# A nanobody against a Sutcliffiella DUF3992 domain-containing protein

Target sequence: MSVVTWCFEKEREKVTDSFSGHFSLGCGEENVVLWESNKSVAVCTLSVFLAESCGEGVTVQVVDRKGCVETFTVTTNNTRSRTFKNVKEIRVTCEPGLQSFFCYGRYCCDVHYFI

Starting nanobody (both chains are numbered sequentially): QVQLVESGGGLVQAGGSLRLSCAASGNLDDQYFVGWYRQTPGSQRELVATIKIDRGGNAGNTNYVDSVKGRFTISGDNAKNTVYLQMSSLKPEDTAVYYCNLHLLDFDEFTKSSYWGQGTQVTVSS

Predicted complex (target, then binder):
Amino acid sequence: MSVVTWCFEKEREKVTDSFSGHFSLGCGEENVVLWESNKSVAVCTLSVFLAESCGEGVTVQVVDRKGCVETFTVTTNNTRSRTFKNVKEIRVTCEPGLQSFFCYGRYCCDVHYFI
Amino acid sequence: QVQLVESGGGLVQAGGSLRLSCAASGNLDDQYFVGWYRQTPGSQRELVATIKIDRGGNAGNTNYVDSVKGRFTISGDNAKNTVYLQMSSLKPEDTAVYYCNLHLLDFDEFTKSSYWGQGTQVTVSS
């Protein structure tokens, strides 16, 4: 009678990190890094609130590990939230304009990855 | 509370130079922005130049409107809590009342406060 040994592939543990911050940029200041990953990120849910801007708002750039960039714009007094895969870096650009002379806001991100 | 004291205005011939000062008093241990505005009678205030002062007092990002680029320079003196506007190659269209505006950011409370100086007259004669 042979004994069959069960081989179980160890399931990777899901880790959730949450972080938040504020940003303030001069008008036209571009590609300011808010967060950069040292590791692959499976899923990142990012929320950005903009309290003040110079013109149309801020442009958020999300760079994945393949170098692809997804962008979205946040207008003043609004929050915009989106989910991304394989995030390497999150950047913000303060769009130029004459309504004020700085962009001021805050963000939070929930990051899910496996170890 | 922050108070702003402006100085350095006056009468100058076209092609001349002036340096405006905006001296701030009060607690400035957070990040803030300083802007110079100018205004002629019958018009809205026009932004001229801005400077970012990081937490720690170091000068950062600066911006200028196109009409003053290459002629005006904004700078900060951390030790004196003072922001300067060096104006060179002045033109008659630069004639205006110049105002200093400071925005102090409080990241812990996620608030901002705005302070204005009383203005200083700059007159450029031909």
């Amino acid at each position: 009678m042979s004994v069959v040994t069960w081989c179980f592939e160890k399931e990777r543990e899901k880790v959730t990190d949450s972080f938040s911050g504020h940003f303030s940029l001069g008008c036209g200041e571009e590609n300011v890094v808010l967060w950069e990953s040292n590791k692959s990120v499976a899923v990142c849910t990012l929320s950005v609130f903009l309290a003040e801007s110079c013109g149309e708002g801020v442009t958020v750039q999300v760079v994945d590990r393949k170098g692809c960039v997804e962008t979205f714009t946040v207008t003043t007094n609004n929050t915009r939230s989106r989910t991304f895969k394989n995030v390497k870096e999150i950047r913000v650009t303060c769009e130029p304009g004459l309504q004020s002379f700085f962009c001021y806001g805050r963000y939070c991100c929930d990051v899910h990855y496996f170890i | 509370q922050v108070q702003l004291v402006e100085s350095g205005g006056g009468l100058v011939q076209a092609g001349g130079s002036l340096r405006l000062s905006c001296a701030a008093s009060g607690n400035l241990d957070d990040q803030y922005f300083v802007g110079w505005y100018r205004q002629t009678p019958g018009s809205q205030r026009e932004l001229v130049a801005t400077i970012k002062i990081d937490r720690g007092g170091n000068a950062g990002n600066t911006n200028y409107v196109d009409s003053v680029k290459g002629r005006f320079t904004i700078s900060g003196d951390n030790a004196k809590n003072t922001v300067y506007l060096q104006m060179s190659s002045l033109k008659p269209e630069d004639t205006a009342v110049y105002y200093c505006n400071l925005h102090l950011l409080d990241f812990d409370e996620f608030t901002k406060s705005s302070y204005w100086g009383q203005g200083t007259q700059v007159t450029v004669s031909s």

None of these binders was made or tested; all structures and binding effects are predictions.

## Around the target's Phe101 and Phe102

What does Phe33Asn + Gly35Arg + Lys112His do to the starting nanobody?

Predicted binding is sharply reduced. The binder's Phe33, in CDR1, rests against the target's Ser24, Leu25, Phe101 and Phe102, while Lys112, in CDR3, forms a salt bridge with the target's Glu52. The candidate cannot be placed reliably. Losing both anchors and crowding Gly35's spot beside the target's Phe101 could each contribute.

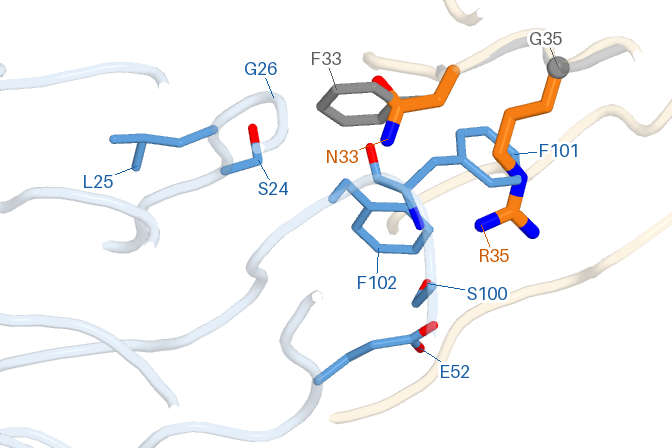
Phe33Asn and Gly35Arg laid onto the earlier pose near the target's Leu25, Phe101 and Phe102, with old side chains gray, new ones orange and target residues blue. Dashes in these pictures mark polar contacts in a single prediction; some don't hold up in repeat predictions, and the text doesn't count them.

How does the starting nanobody respond to Phe33Tyr + Phe107Trp?

This pair is predicted to strengthen binding. Tyr33 keeps the ring's contacts and adds hydrogen bonds to the target's Ser24 and the Leu25 backbone. In CDR3, Trp107 extends its contacts to the target's Phe23, although the loop loses backbone hydrogen bonds to His22 and Tyr104. Either mutation could drive the gain, and the candidate becomes the best design so far.

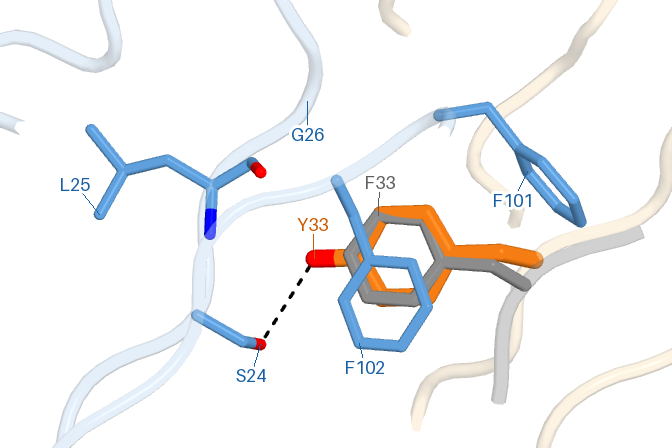
Phe33Tyr beside the target's Ser24, Leu25, Phe101 and Phe102.

What follows from adding Ile53Met + His103Gln + Ser113Leu?

Predicted binding is improved, and all three carry forward. Binder positions 53 and 113 have no lasting target contact before or after. His103 touched the target's Phe101 and Phe102, whereas Gln103 touches only Phe101. The binder's Leu47 picks up the target's Leu98, but other contacts fade, so the interface offers no clear explanation.

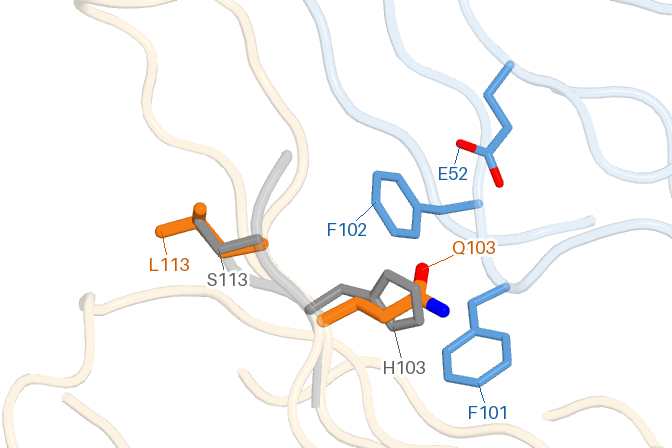
His103Gln and Ser113Leu with the target's Glu52, Phe101 and Phe102.

How does the best design so far fare with Asn101Met + Leu105Val + Lys112His in CDR3?

The candidate is expected to reduce affinity and is set aside. Binder position 101 still meets the target's Phe101, and position 105 still meets Phe102 and Tyr104. His112, however, offers only a hydrogen bond to the target's Glu52, where lysine made a salt bridge and lay along Phe102 and Tyr104. That exchange is the likeliest cost.

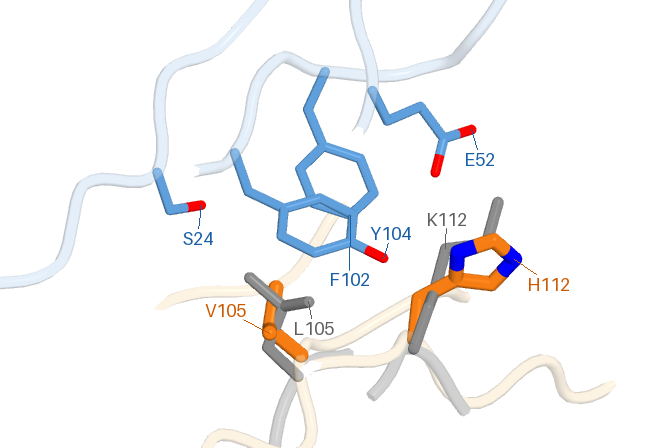
Lys112His and Leu105Val near the target's Glu52, Phe102 and Tyr104.

What is the effect of Tyr33Phe + Gly35Ser + Gln103Glu?

These mutations are predicted to weaken binding greatly. Without its hydroxyl, binder residue 33 loses the hydrogen bond to the target's Ser24, and it also leaves Phe101. Ser35 only grazes that ring, while Glu103 puts a charge against it, which is probably unfavorable. The binder's Thr50 loses contact with it too.

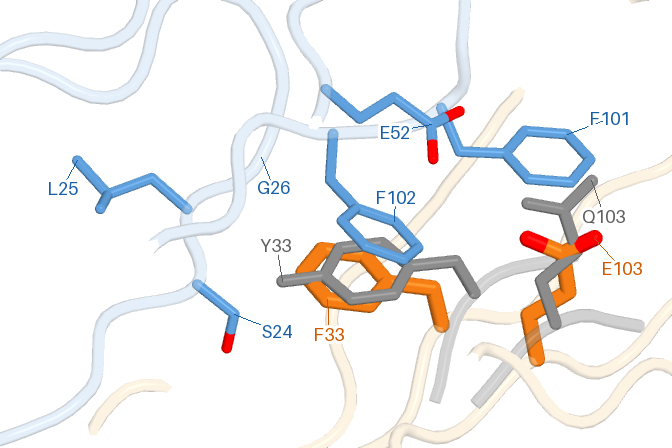
Tyr33Phe and Gln103Glu among the target's Ser24, Leu25, Phe101 and Phe102.

## The target's stretch from Ser24 to Glu29

What happens when CDR1 receives Tyr33His + Val34Ala + Gly35Thr?

Predicted binding falls steeply, leaving no dependable pose. Histidine may be too short and polar to replace tyrosine against the target's Leu25, Phe101 and Phe102. The binder's Val34 and Gly35 scarcely reached the target, so changing them might instead disturb the nanobody's own packing.

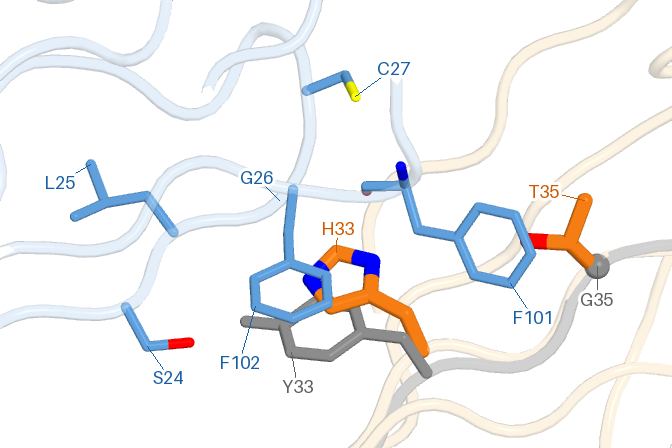
Tyr33His and Gly35Thr laid onto the earlier pose by the target's Ser24, Leu25 and Phe101.

How does Gly35Tyr + Lys52Thr compare with the best design so far?

It is expected to reduce affinity severely, and its position on the target is uncertain. Lys52, in CDR2, formed a salt bridge with the target's Glu29, which short, neutral threonine cannot reproduce. Tyr35 may also be too bulky beside the target's Phe101.

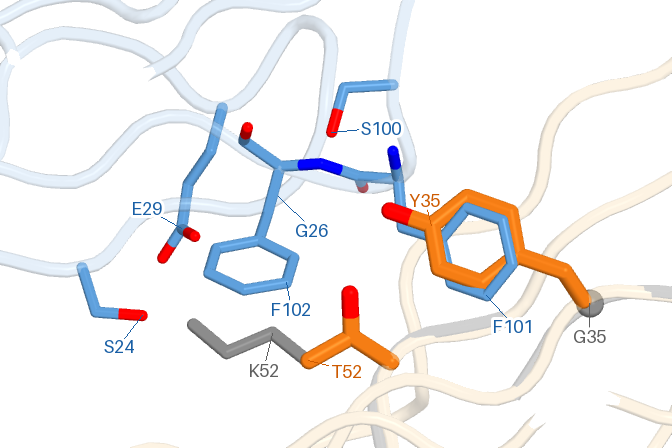
Lys52Thr and Gly35Tyr laid onto the earlier pose near the target's Glu29 and Phe101.

What would Tyr33Leu + Lys52Asn + Trp107Ser do?

The trio is predicted to weaken binding drastically, with no trustworthy complex emerging. Leucine cannot supply Tyr33's hydrogen bond to the target's Ser24, asparagine lacks the charge that paired with Glu29, and serine is far smaller than the ring that covered the target's His22, Phe23 and Ser24. Their separate costs are unknown.

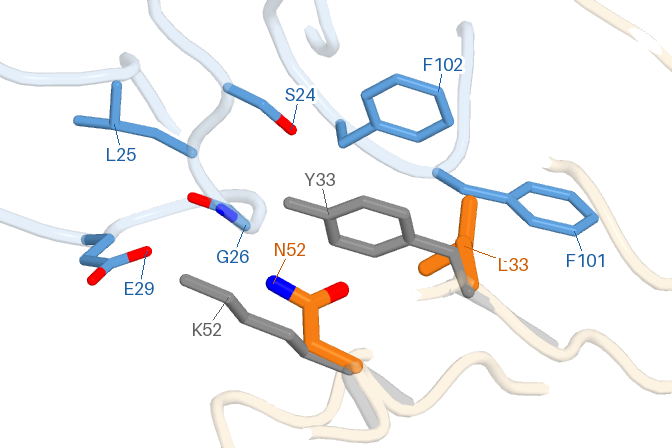
Tyr33Leu and Lys52Asn laid onto the earlier pose near the target's Ser24, Leu25 and Glu29.

## CDR3 and the surface around the target's Tyr104

Where does Tyr33Ser + Asn101Trp + Phe110Asp leave the design?

Predicted binding is greatly reduced, and no pose is convincing. The binder's Phe110 lay across the target's His22, Phe49, Ala51, Tyr104, Gly105 and Arg106, a partly nonpolar patch that probably suits aspartate poorly. Ser33 removes another ring, and Trp101 may crowd the target's Phe101.

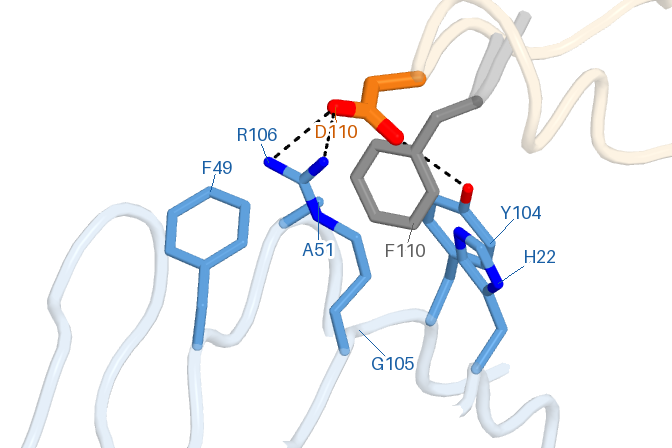
Phe110Asp with the target's Phe49, Ala51, Tyr104 and Arg106.

What about Lys52Tyr + Phe110Leu?

A large loss of affinity is expected, and the binding mode is unresolved. Leucine stays hydrophobic but lacks the broad, flat face that Phe110 presented to the target. Tyr52 also gives up the charge pairing with the target's Glu29, so leucine cannot be judged alone.

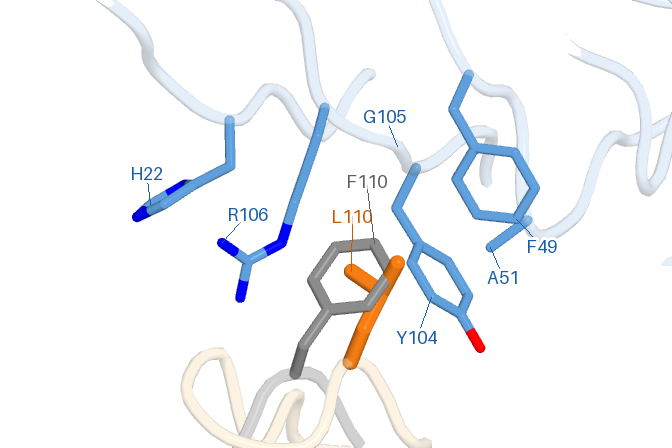
Phe110Leu facing the target's Phe49, Ala51 and Tyr104.

What comes of Leu105Val + Asp108Glu?

The pair is expected to enhance affinity and joins the best design so far. Val105 keeps leucine's contacts with the target's Phe102 and Tyr104, and the binder's Trp107 regains contact with Tyr104. Position 108 has no sustained target contact either way. The loop may fit better, though neither mutation is isolated. Valine's presence here suggests that the earlier loss with Asn101Met + Leu105Val + Lys112His came from its partners.

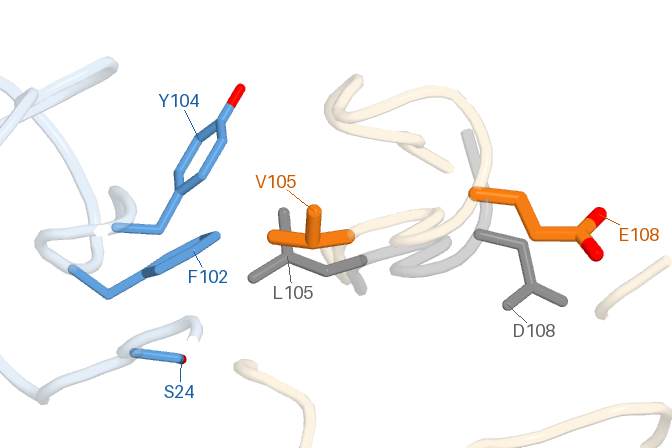
Leu105Val and Asp108Glu near the target's Ser24, Phe102 and Tyr104.

How does this design respond to Tyr33Arg + Phe110Glu?

Predicted binding is much reduced. Glu110 forms a salt bridge with the target's Arg106 but abandons Phe49, Ala51, Tyr104 and Gly105. Arg33 still touches the target's Phe101 and Phe102 but loses the hydrogen bonds to Ser24 and Leu25, and the binder's Lys52 parts from Glu29. One new charge pair apparently cannot repay these losses.

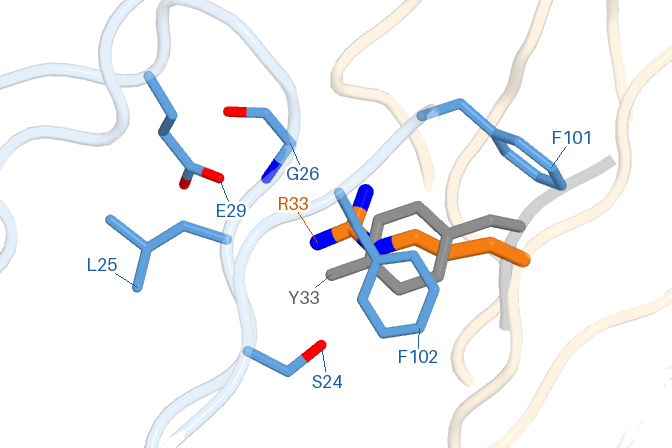
Tyr33Arg with the target's Ser24, Leu25, Phe101 and Phe102.

## The interface rim and neighboring contacts

What does Gly56Lys + Thr111Glu do?

Predicted binding is essentially unchanged, so the best design so far stands. Binder position 56, in CDR2, makes no regular target contact, and position 111 only brushes the target's Tyr104 before and after. Both charges probably remain in water.

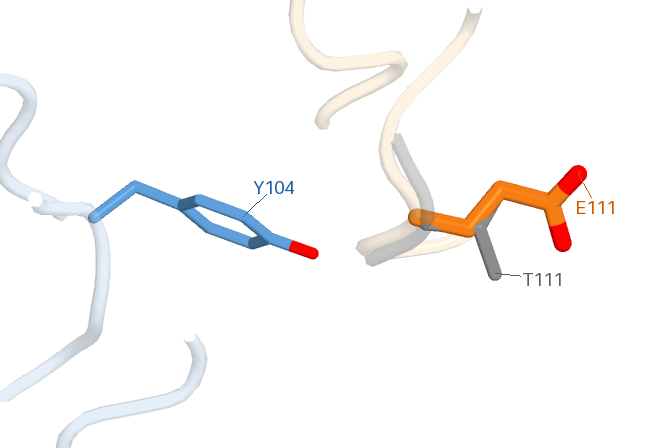
Thr111Glu beside the target's Tyr104.

And Arg55Lys + Gly56Lys + Thr111Glu?

Predicted binding stays about level with the best design so far, and nothing carries forward. Arg55Lys preserves a positive charge at a binder position that does not engage the target, and the other two sites remain peripheral.

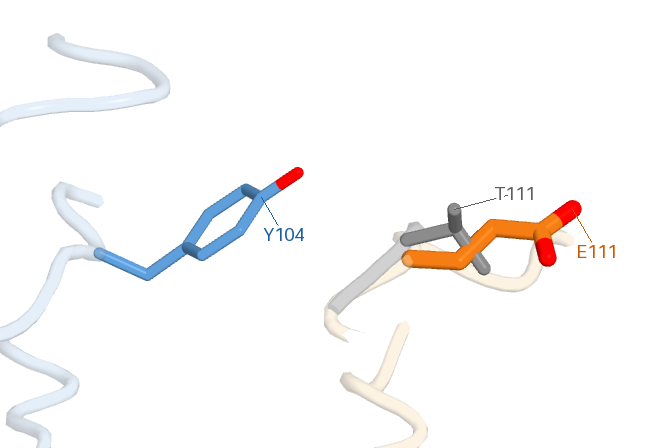
Thr111Glu next to the target's Tyr104.

What results from Thr50Asp + Phe110Tyr + Lys112Ser?

The combination is predicted to weaken binding substantially. Tyr110 retains only the target's Arg106 from phenylalanine's broad footprint. Ser112 makes a backbone hydrogen bond to the target's Tyr104 but loses Phe102 and the Glu52 salt bridge. Asp50 sets a charge against the target's Phe101. Any of these could matter.

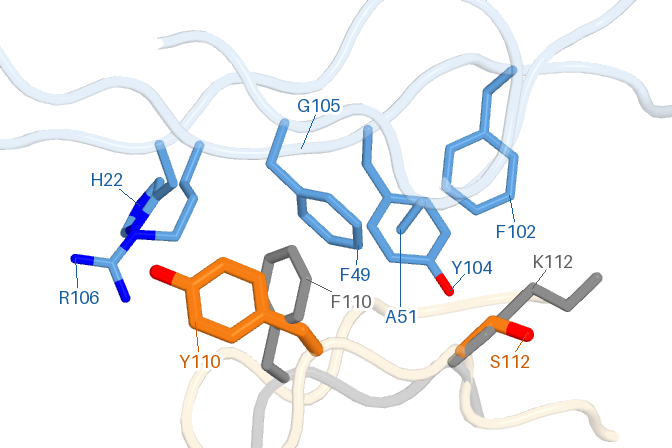
Phe110Tyr and Lys112Ser near the target's Phe49, Phe102, Tyr104 and Arg106.

## What the target wants

The best design overall carries Phe33Tyr + Ile53Met + His103Gln + Leu105Val + Phe107Trp + Asp108Glu + Ser113Leu. It has a confidently modelled interface and is predicted to bind far better than the starting nanobody.

Final sequence: QVQLVESGGGLVQAGGSLRLSCAASGNLDDQYYVGWYRQTPGSQRELVATIKMDRGGNAGNTNYVDSVKGRFTISGDNAKNTVYLQMSSLKPEDTAVYYCNLQLVDWEEFTKLSYWGQGTQVTVSS

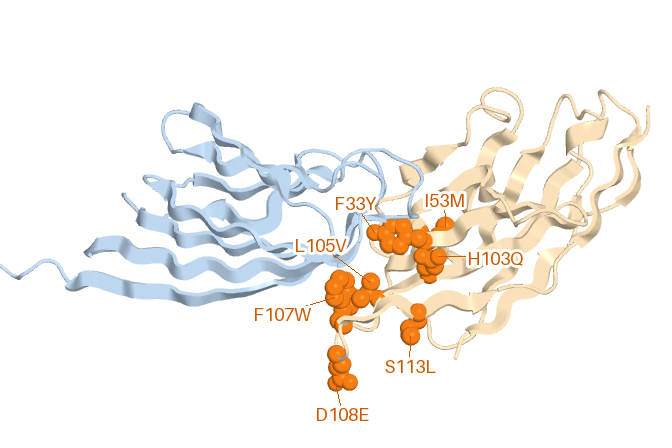
The final complex, with the target pale blue, the binder pale orange and side chains that differ from the start as orange spheres.

The predictions favor three aromatic anchors on the binder. Tyr33 covers the target's Leu25, Phe101 and Phe102 while hydrogen bonding to Ser24 and the nearby backbone. Trp107 spans the target's His22 to Ser24 and Tyr104, and Phe110 covers the patch around Phe49 and Ala51. Long, positive side chains suit binder positions 52 and 112, where lysines pair with the target's Glu29 and Glu52.

The favored design also surrounds the target's Phe101 with uncharged residues (Tyr37, Leu47, Thr50, Asn101 and Gln103) and places a compact, hydrophobic Val105 against the target's Phe102 and Tyr104. Binder positions 55, 56 and 111 appear tolerant.

The predictions argue against shrinking or charging the aromatic anchors, removing either lysine, enlarging Gly35, or placing acidic side chains against the target's Phe101. Because every candidate combined mutations, these preferences are inferred from recurring patterns.